User: How can a small protein grip a surface where greasy side chains lie among charged ones, next to a strand whose backbone needs hydrogen-bond partners? The target is a universal stress protein, and the binder has 63 residues.

Target: MYENVLVAVDGSEVSKRALSEAIRMAKLARAKLTAVYAIDQSAAFTYAGACDPHLLTDAARQVGRSLLDDAVAQMKALDVPGDSEIIETQGIAEDIANCIARCVERRGVDLVVMGTHGRRGVRRMVLGSVAERFVRLSPCPVLLVRESVANA

Starting binder: MSEERYKKQREKAKEFLKLLKKEFDEDSDIFVVPKWDKLKGMSREELAEFIEKEHEKMLREID

The predicted pose of the binder on its target:
Amino acid sequence: MYENVLVAVDGSEVSKRALSEAIRMAKLARAKLTAVYAIDQSAAFTYAGACDPHLLTDAARQVGRSLLDDAVAQMKALDVPGDSEIIETQGIAEDIANCIARCVERRGVDLVVMGTHGRRGVRRMVLGSVAERFVRLSPCPVLLVRESVANA
Amino acid sequence: MSEERYKKQREKAKEFLKLLKKEFDEDSDIFVVPKWDKLKGMSREELAEFIEKEHEKMLREID
Repeated sequence: MYENVLVAVDGSEVSKRALSEAIRMAKLARAKLTAVYAIDQSAAFTYAGACDPHLLTDAARQVGRSLLDDAVAQMKALDVPGDSEIIETQGIAEDIANCIARCVERRGVDLVVMGTHGRRGVRRMVLGSVAERFVRLSPCPVLLVRESVANA
Repeated sequence: MSEERYKKQREKAKEFLKLLKKEFDEDSDIFVVPKWDKLKGMSREELAEFIEKEHEKMLREID
């Protein structure tokens, strides 16, 4: 069975669903869980024409810390052993998916949990750009959690 | 070699899905994607279709 699970969170409703499912799955499998929040350093410098890039990355770290503290609290409430980590891309060539893969290898992760979207009444998965790229390059299996959302 | 790893991961995924199905029946749309080098060559649409079809096959094999 899987023993060392990683879940990628970004604050979206999809990632909140993925986190909740990852915690339930880890408890059932008696696995430990690591929640990660990834910061793309290169995107911050590219986007920051009107702002200091370091202010943008500092803000991202604060958002990530808050999300990850909440994730760890949820793990503790359900007696799932785990921790969290903010991960950041290194160099201009590394993207979010590779950053996650580097973390997966470093920590010996054997399953990655990520969220994805779907459409009501159709069994069609809508892969986000990070999930699409990560599924192709992941060092281990990826578990995708589709949010079943009826459009209002 | 790549296919042997895929098949092994696929069997582990089926065991995990069987466990989850006993506990999380109603709203879980969960897809497990084993590592496979052939995924790199797929378009976004091919990848989504492959994942969904493989998931359907795995569920039928469990039942």

Expert: It has to cover the greasy parts while satisfying the polar ones. The starting binder pairs its strand with the target's Val142 to Arg146, sets its first helix against target Met1, Tyr2 and Met25, and brings its second to target Met125 through Arg136. Every structure and binding outcome here is computed, not measured. Each round mutates the parent sequence, the best binder so far.

User: What happens with glutamate 26 to aspartate, at a loop position with no steady target contact?

Expert: The mutation is predicted to be neutral, so the parent sequence stays. Aspartate keeps the charge and likewise finds no partner.

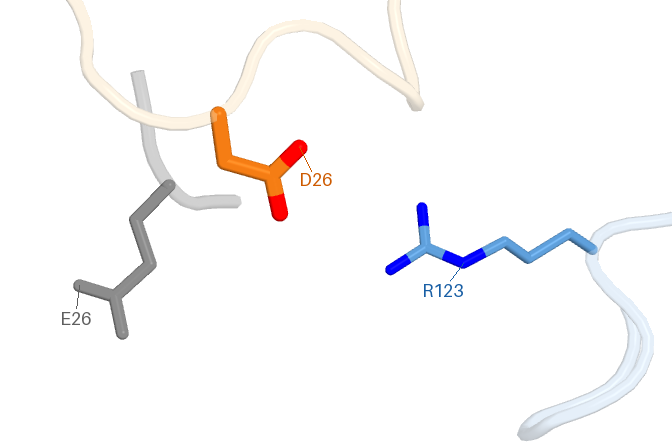
Glutamate 26 to aspartate near target Arg123, with the old side chain gray, the new one orange and target residues blue. Only one of the repeated predictions is pictured each time, with dashes for its possible hydrogen bonds; the discussion ignores those that don't recur across predictions.

User: And lysine 35 to glutamine? This loop lysine hydrogen-bonds to the backbone of target Ser138 and rests against Pro139.

Expert: That is predicted to be beneficial and enters the parent sequence. Glutamine hydrogen-bonds to the backbone of target Val135 and Cys140 and lies against Ser138 and Cys140. Its amide can both donate and accept hydrogen bonds, which probably suits this exposed backbone.

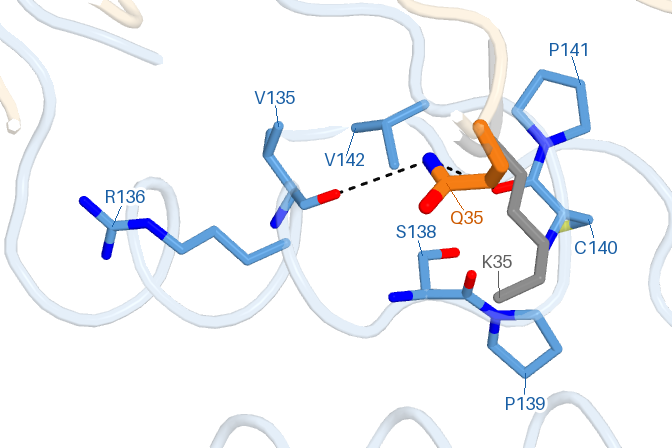
Lysine 35 to glutamine, with target Val135, Ser138, Pro139 and Cys140.

User: Next come glutamate 23 to glycine, valine 33 to alanine and arginine 44 to glutamine. The old residues meet target Leu28, the Val142 backbone and Leu144, and Glu132 through a salt bridge, respectively.

Expert: Together they are predicted to be deleterious and are dropped. Gly23 only grazes the target, Ala33 keeps the backbone bond but loses Leu144, and Gln44 trades the salt bridge for a bond to the target's Leu127 backbone. Binder Gln35 also loses its hydrogen bonds. Reduced packing may contribute, but no mutation is isolated.

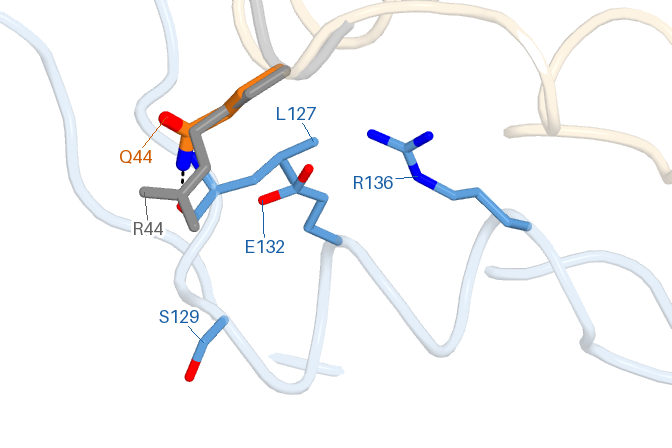
Arginine 44 to glutamine, with target Leu127, Glu132 and Arg136.

User: What about phenylalanine 31 to tyrosine? This strand residue lies against target Met125 and Arg146 and pairs with the Leu144 backbone.

Expert: The prediction is neutral, leaving the parent sequence as it is. Tyrosine keeps those contacts, so the added hydroxyl seems to offer little.

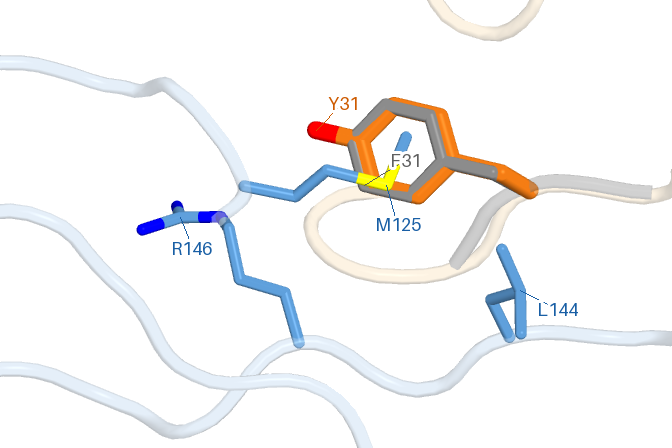
Phenylalanine 31 to tyrosine, with target Met125, Leu144 and Arg146.

User: Consider lysine 12 to leucine, phenylalanine 24 to asparagine and leucine 39 to methionine. Lys12 touches target Met1 and Tyr2, Phe24 touches Arg24, and Leu39 brushes Val135 and Arg136.

Expert: The set is predicted to be neutral and is not kept. Leu12 holds the same partners, Asn24 hardly reaches target Arg24, and Met39 settles against Val135 with a backbone bond to Arg136. Gains and losses may cancel.

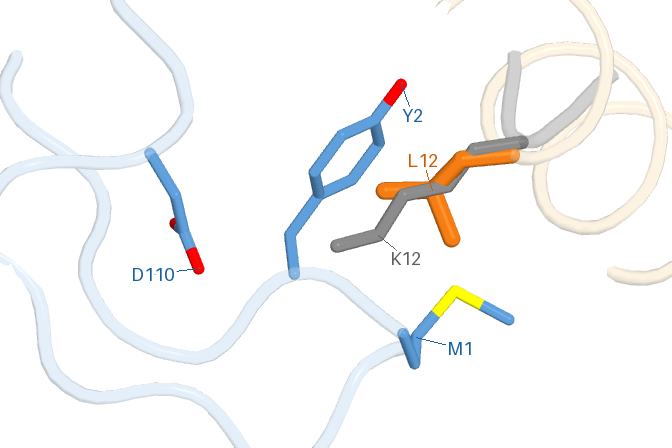
Lysine 12 to leucine, with target Met1, Tyr2 and Asp110.

User: How do phenylalanine 16 to isoleucine, proline 34 to aspartate and isoleucine 51 to phenylalanine fare? Phe16 contacts target Met1, Tyr2, Met25 and Leu143, Pro34 skims Pro141, and Ile51 meets Met125 and Leu144.

Expert: They are predicted to be strongly deleterious, and the parent sequence stands. Ile16 no longer reaches target Leu143, Asp34 has no steady partner, and Phe51 adds Leu127 and Val135. A smaller side chain at a hydrophobic patch, a lost proline or a crowding ring could each be responsible.

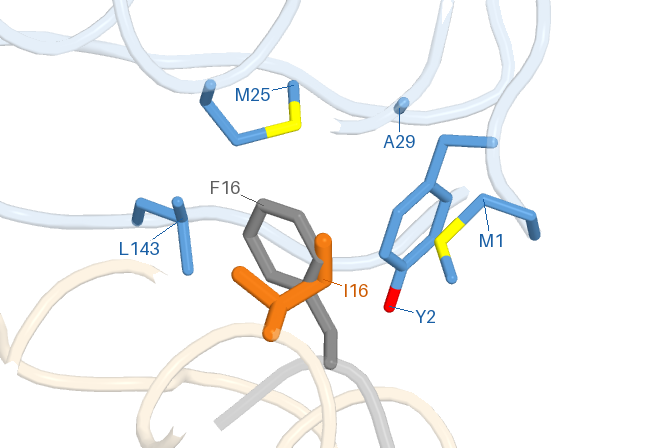
Phenylalanine 16 to isoleucine, with target Met1, Tyr2, Met25 and Leu143.

User: Now take glutamate 45 to aspartate and leucine 47 to lysine, in the second helix. Glu45 is just within reach of target Arg124, while Leu47 nestles among Leu127, Val135 and Arg136.

Expert: A neutral result is predicted, so neither is adopted. The binder shifts, Asp45 has no steady contact, and Lys47 forms a salt bridge with target Glu132 while sitting near the like-charged Arg136. The bridge may offset the lost hydrophobic contact.

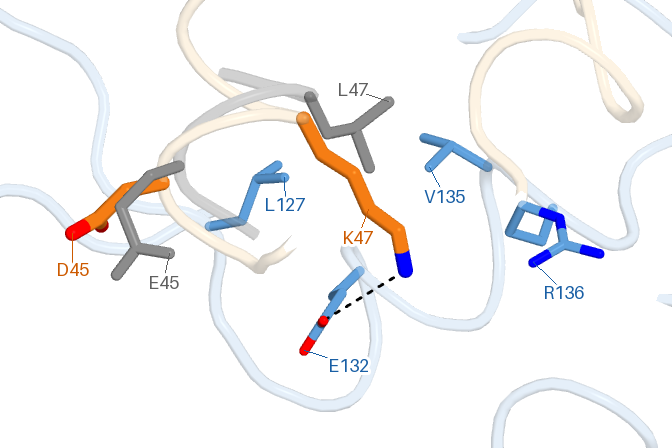
Leucine 47 to lysine and glutamate 45 to aspartate, with target Leu127, Glu132, Val135 and Arg136.

User: What of phenylalanine 24 to glutamate, serine 43 to proline and glutamate 45 to tyrosine? Phe24 leans on target Arg24, and the others lightly touch Arg136 and Arg124, respectively.

Expert: These too are predicted to be neutral and are left behind. Glu24 bridges to target Arg24 but approaches Glu21, so attraction and repulsion may balance. Pro43 and Tyr45 remain peripheral.

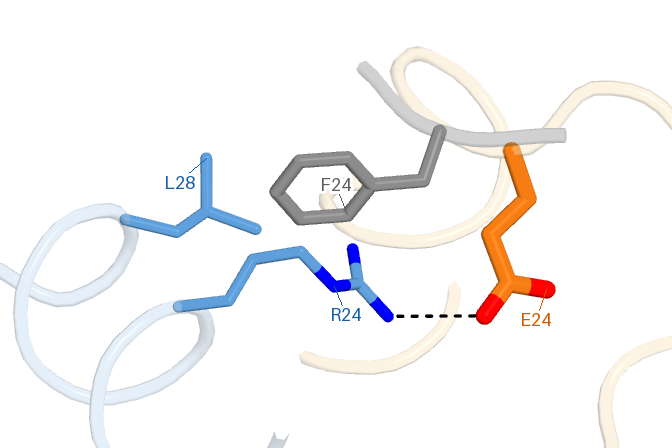
Phenylalanine 24 to glutamate, with target Arg24 and Leu28.

User: And leucine 47 to asparagine alone, at that spot among target Leu127, Val135 and Arg136?

Expert: It is predicted to be deleterious, so leucine stays. Asparagine makes only glancing contacts, and binder Arg44 loses its salt bridge to target Glu132. Short and polar, asparagine probably supplies neither leucine's hydrophobic fit nor lysine's reach and charge.

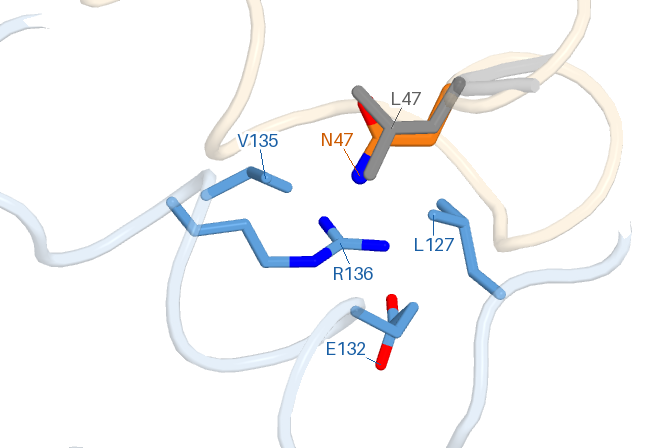
Leucine 47 to asparagine, with target Leu127, Glu132, Val135 and Arg136.

User: Suppose we combine phenylalanine 24 to tyrosine, phenylalanine 31 to leucine and leucine 47 to tyrosine. Their target partners are, in order, Arg24; Met125, Leu144 and Arg146; and Leu127, Val135 and Arg136.

Expert: The combination is predicted to be deleterious and is discarded. Both tyrosines keep the old partners, but Leu31 loses target Arg146, as does the salt bridge from binder Asp29. A ring at 31 may support this arrangement, though the tyrosines could also be responsible.

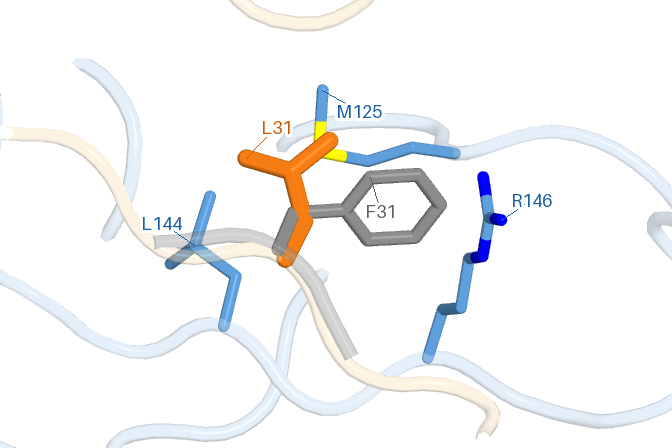
Phenylalanine 31 to leucine, with target Met125, Leu144 and Arg146.

User: Next are alanine 13 to glycine, aspartate 29 to tyrosine and isoleucine 30 to phenylalanine. Ala13 grazes target Tyr2. Asp29 binds Arg146 by backbone and salt bridge and hydrogen-bonds to Ser148, while Ile30 contacts Met25 and Leu143.

Expert: This set is predicted to be beneficial and becomes the parent sequence. The binder moves and its strand slips along the target's. Tyr29 takes over binder Phe31's pairing with target Leu144 and its place against Met125 and Arg146. Phe30 meets target Tyr2, Leu111, Pro141 and Leu143, while Gly13 stays marginal. The new alignment may cover the hydrophobic surface better, but the credit belongs to the set.

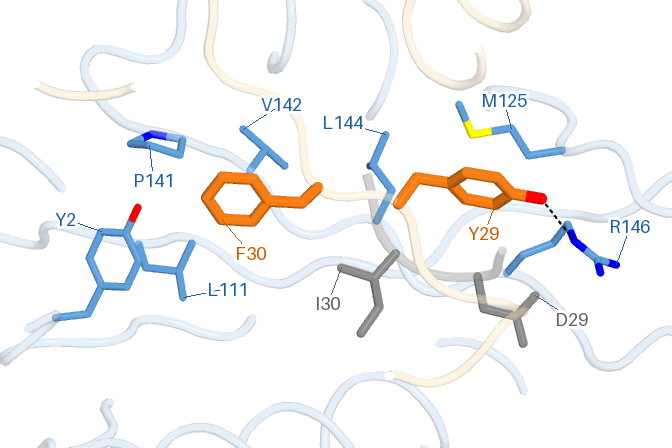
Aspartate 29 to tyrosine and isoleucine 30 to phenylalanine, with the old binder laid onto the new pose, beside target Tyr2, Leu111, Met125, Leu144 and Arg146.

User: What follows from glycine 13 to histidine, glutamate 26 to aspartate and aspartate 27 to valine? Gly13 is close to target Tyr2. Glu26 now forms a salt bridge with Arg123, and Asp27 with Arg17, Arg123 and Arg146, also pairing with the Arg146 backbone.

Expert: The predicted effect is strongly deleterious, so none is kept. His13 hydrogen-bonds to target Tyr2, but Asp26 and Val27 have no steady contacts. Losing the acidic grip on the arginines is a likely cause, although histidine's effect is not separated out.

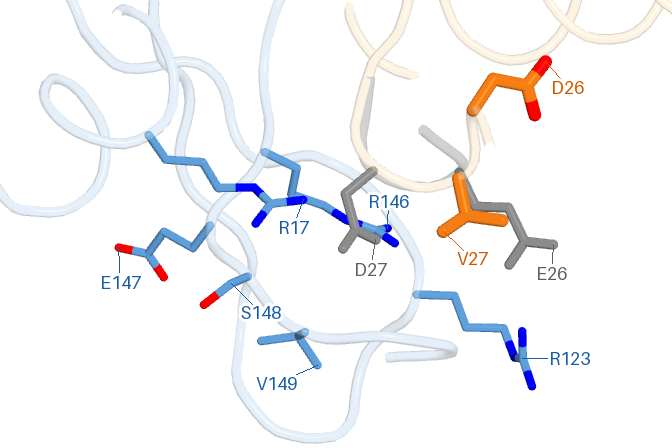
Aspartate 27 to valine and glutamate 26 to aspartate, with target Arg17, Arg123 and Arg146.

User: How about aspartate 25 to threonine? Asp25 forms a salt bridge with target Arg17 and lies against Glu21.

Expert: That is predicted to be neutral, and aspartate remains. Threonine has no steady contact, so it probably sheds an attraction and a repulsion together.

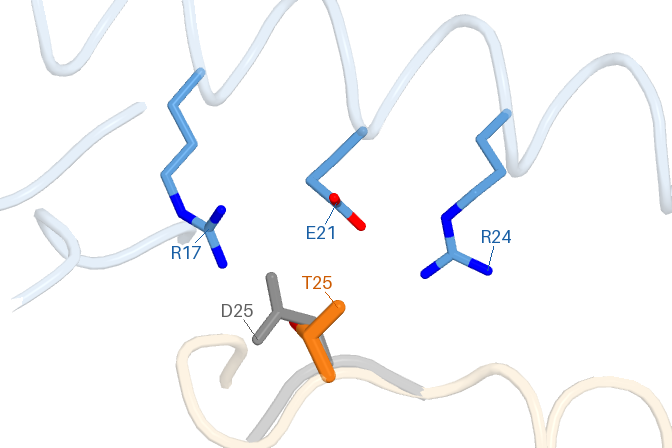
Aspartate 25 to threonine, with target Arg17, Glu21 and Arg24.

User: And lysine 12 to glutamate with tyrosine 29 to serine? Lys12 touches target Met1 and Tyr2 and bridges to Asp110, while Tyr29 engages Met125, Leu144 and Arg146.

Expert: The pair is predicted to be neutral and is not carried forward. Glu12 retains only target Tyr2. The binder shifts again, pairing Ser29 with the Arg146 backbone and bringing Phe30 to target Glu21, Met25 and Val145. This rearrangement may compensate for the missing ring.

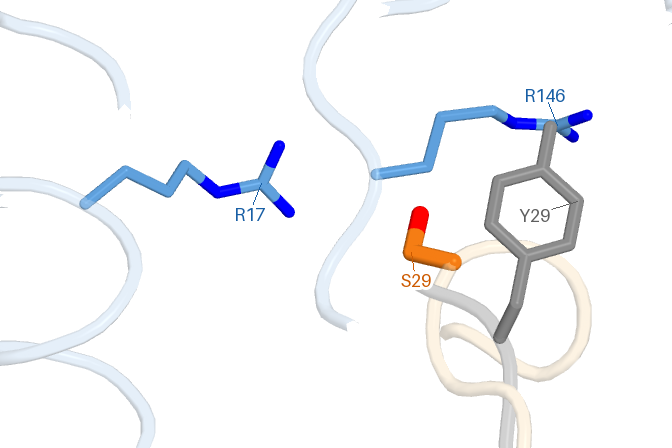
Tyrosine 29 to serine, with the old binder laid onto the new pose, beside target Arg17 and Arg146.

User: Consider tryptophan 36 to phenylalanine and arginine 44 to aspartate. Trp36 rests on target Leu137, and Arg44 touches Leu127 and bridges to Glu132.

Expert: The prediction is again neutral, with the parent sequence unchanged. Phe36 contacts target Leu137 and Ser138. Asp44 sits near the like-charged Glu132 but bridges to Arg136, so either charge can apparently find a partner here.

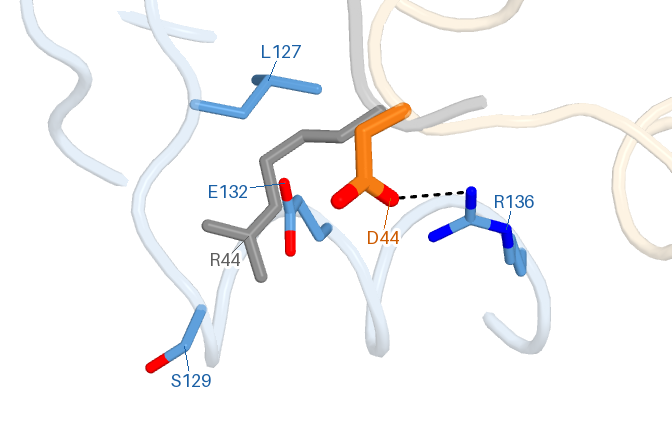
Arginine 44 to aspartate, with target Leu127, Glu132 and Arg136.

User: What does glutamate 15 to threonine do? This first-helix residue has no steady target contact.

Expert: It is predicted to be neutral and is not adopted. Threonine touches target Met1, presumably too small a gain to matter.

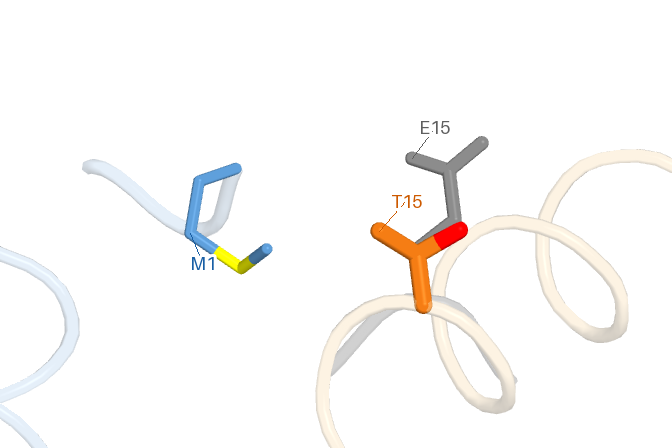
Glutamate 15 to threonine, with target Met1.

User: What about phenylalanine 30 to isoleucine with leucine 59 to lysine? Phe30 lies against target Tyr2, Leu111, Pro141 and Leu143, and Leu59 has no steady contact.

Expert: They are predicted to be beneficial and join the parent sequence. Ile30, the starting residue restored, now pairs with the target's Leu144 backbone and touches Met125, implying another strand alignment. Binder Leu20 reaches target Leu143, while Lys59 stays off the interface. Isoleucine's preference for strands may help, but neither mutation is tested alone.

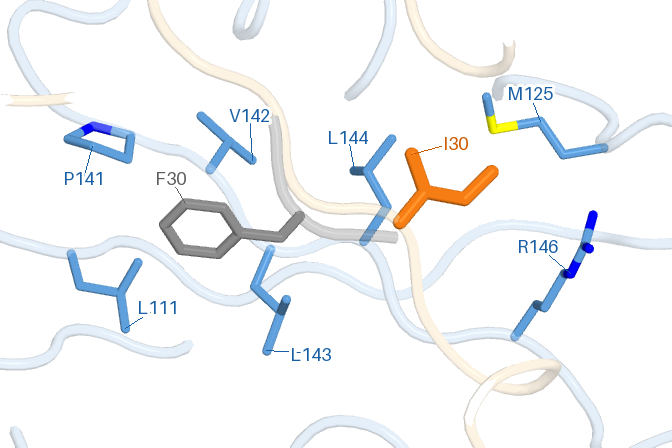
Phenylalanine 30 to isoleucine, with target Leu111, Met125, Pro141, Leu143 and Leu144.

User: And lysine 12 to glutamate with arginine 44 to lysine? Lys12 contacts target Met1 and Tyr2, bonding to the Met1 backbone, and Arg44 touches Glu132.

Expert: Their predicted effect is neutral, so the parent sequence holds. Glu12 keeps its neighbors but loses the hydrogen bond, while Lys44 still touches target Glu132 and gains a bond to the Leu127 backbone. The exchange seems roughly even.

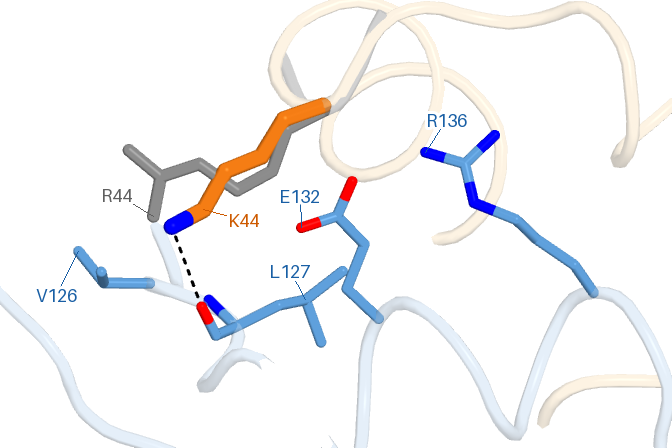
Arginine 44 to lysine, with target Leu127, Glu132 and Arg136.

User: Which design is best overall?

Expert: The current parent sequence, which is predicted to bind far better than the start, with a confidently modelled interface. It carries alanine 13 to glycine, aspartate 29 to tyrosine, lysine 35 to glutamine and leucine 59 to lysine.

Final binder: MSEERYKKQREKGKEFLKLLKKEFDEDSYIFVVPQWDKLKGMSREELAEFIEKEHEKMKREID

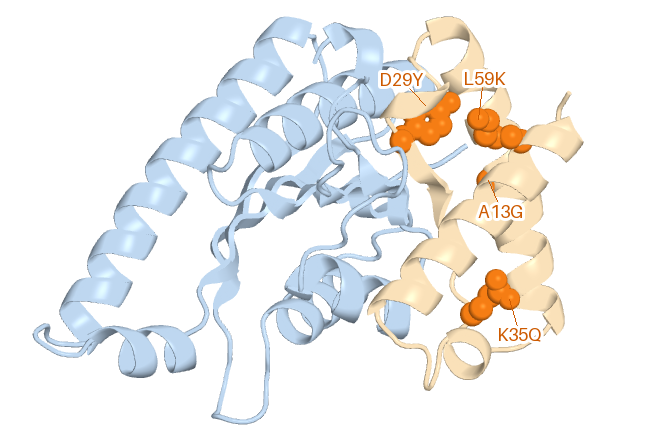
The whole final complex, with the target pale blue, the binder pale orange and side chains that differ from the start as orange spheres.

User: So what does this target want from a binder?

Expert: The predictions favor a strand paired with the target's Val142 to Arg146, through binder Ser28, Ile30 and Val32 in the final model. Hydrophobic side chains suit this strand, with Tyr29 and Phe31 covering target Leu143. Its alignment can slip, so contacts need rechecking after each mutation: Gln35 helps in an early round yet loses those contacts by the end.

On one flank, the models favor bulky hydrophobic residues such as binder Phe16, Leu19 and Leu20 over target Met1, Tyr2, Met25 and Leu28. On the other, binder Leu47 and Ile51 cover the patch around target Met125, Leu127 and Val135. An acid at binder position 27 suits target Arg123, while positions 12, 24 and 44 appear tolerant.

The clearest thing to avoid is a short polar residue like asparagine at 47. Shrinking Phe16 or making Asp27 hydrophobic also looks risky, though both warnings come from combined mutations.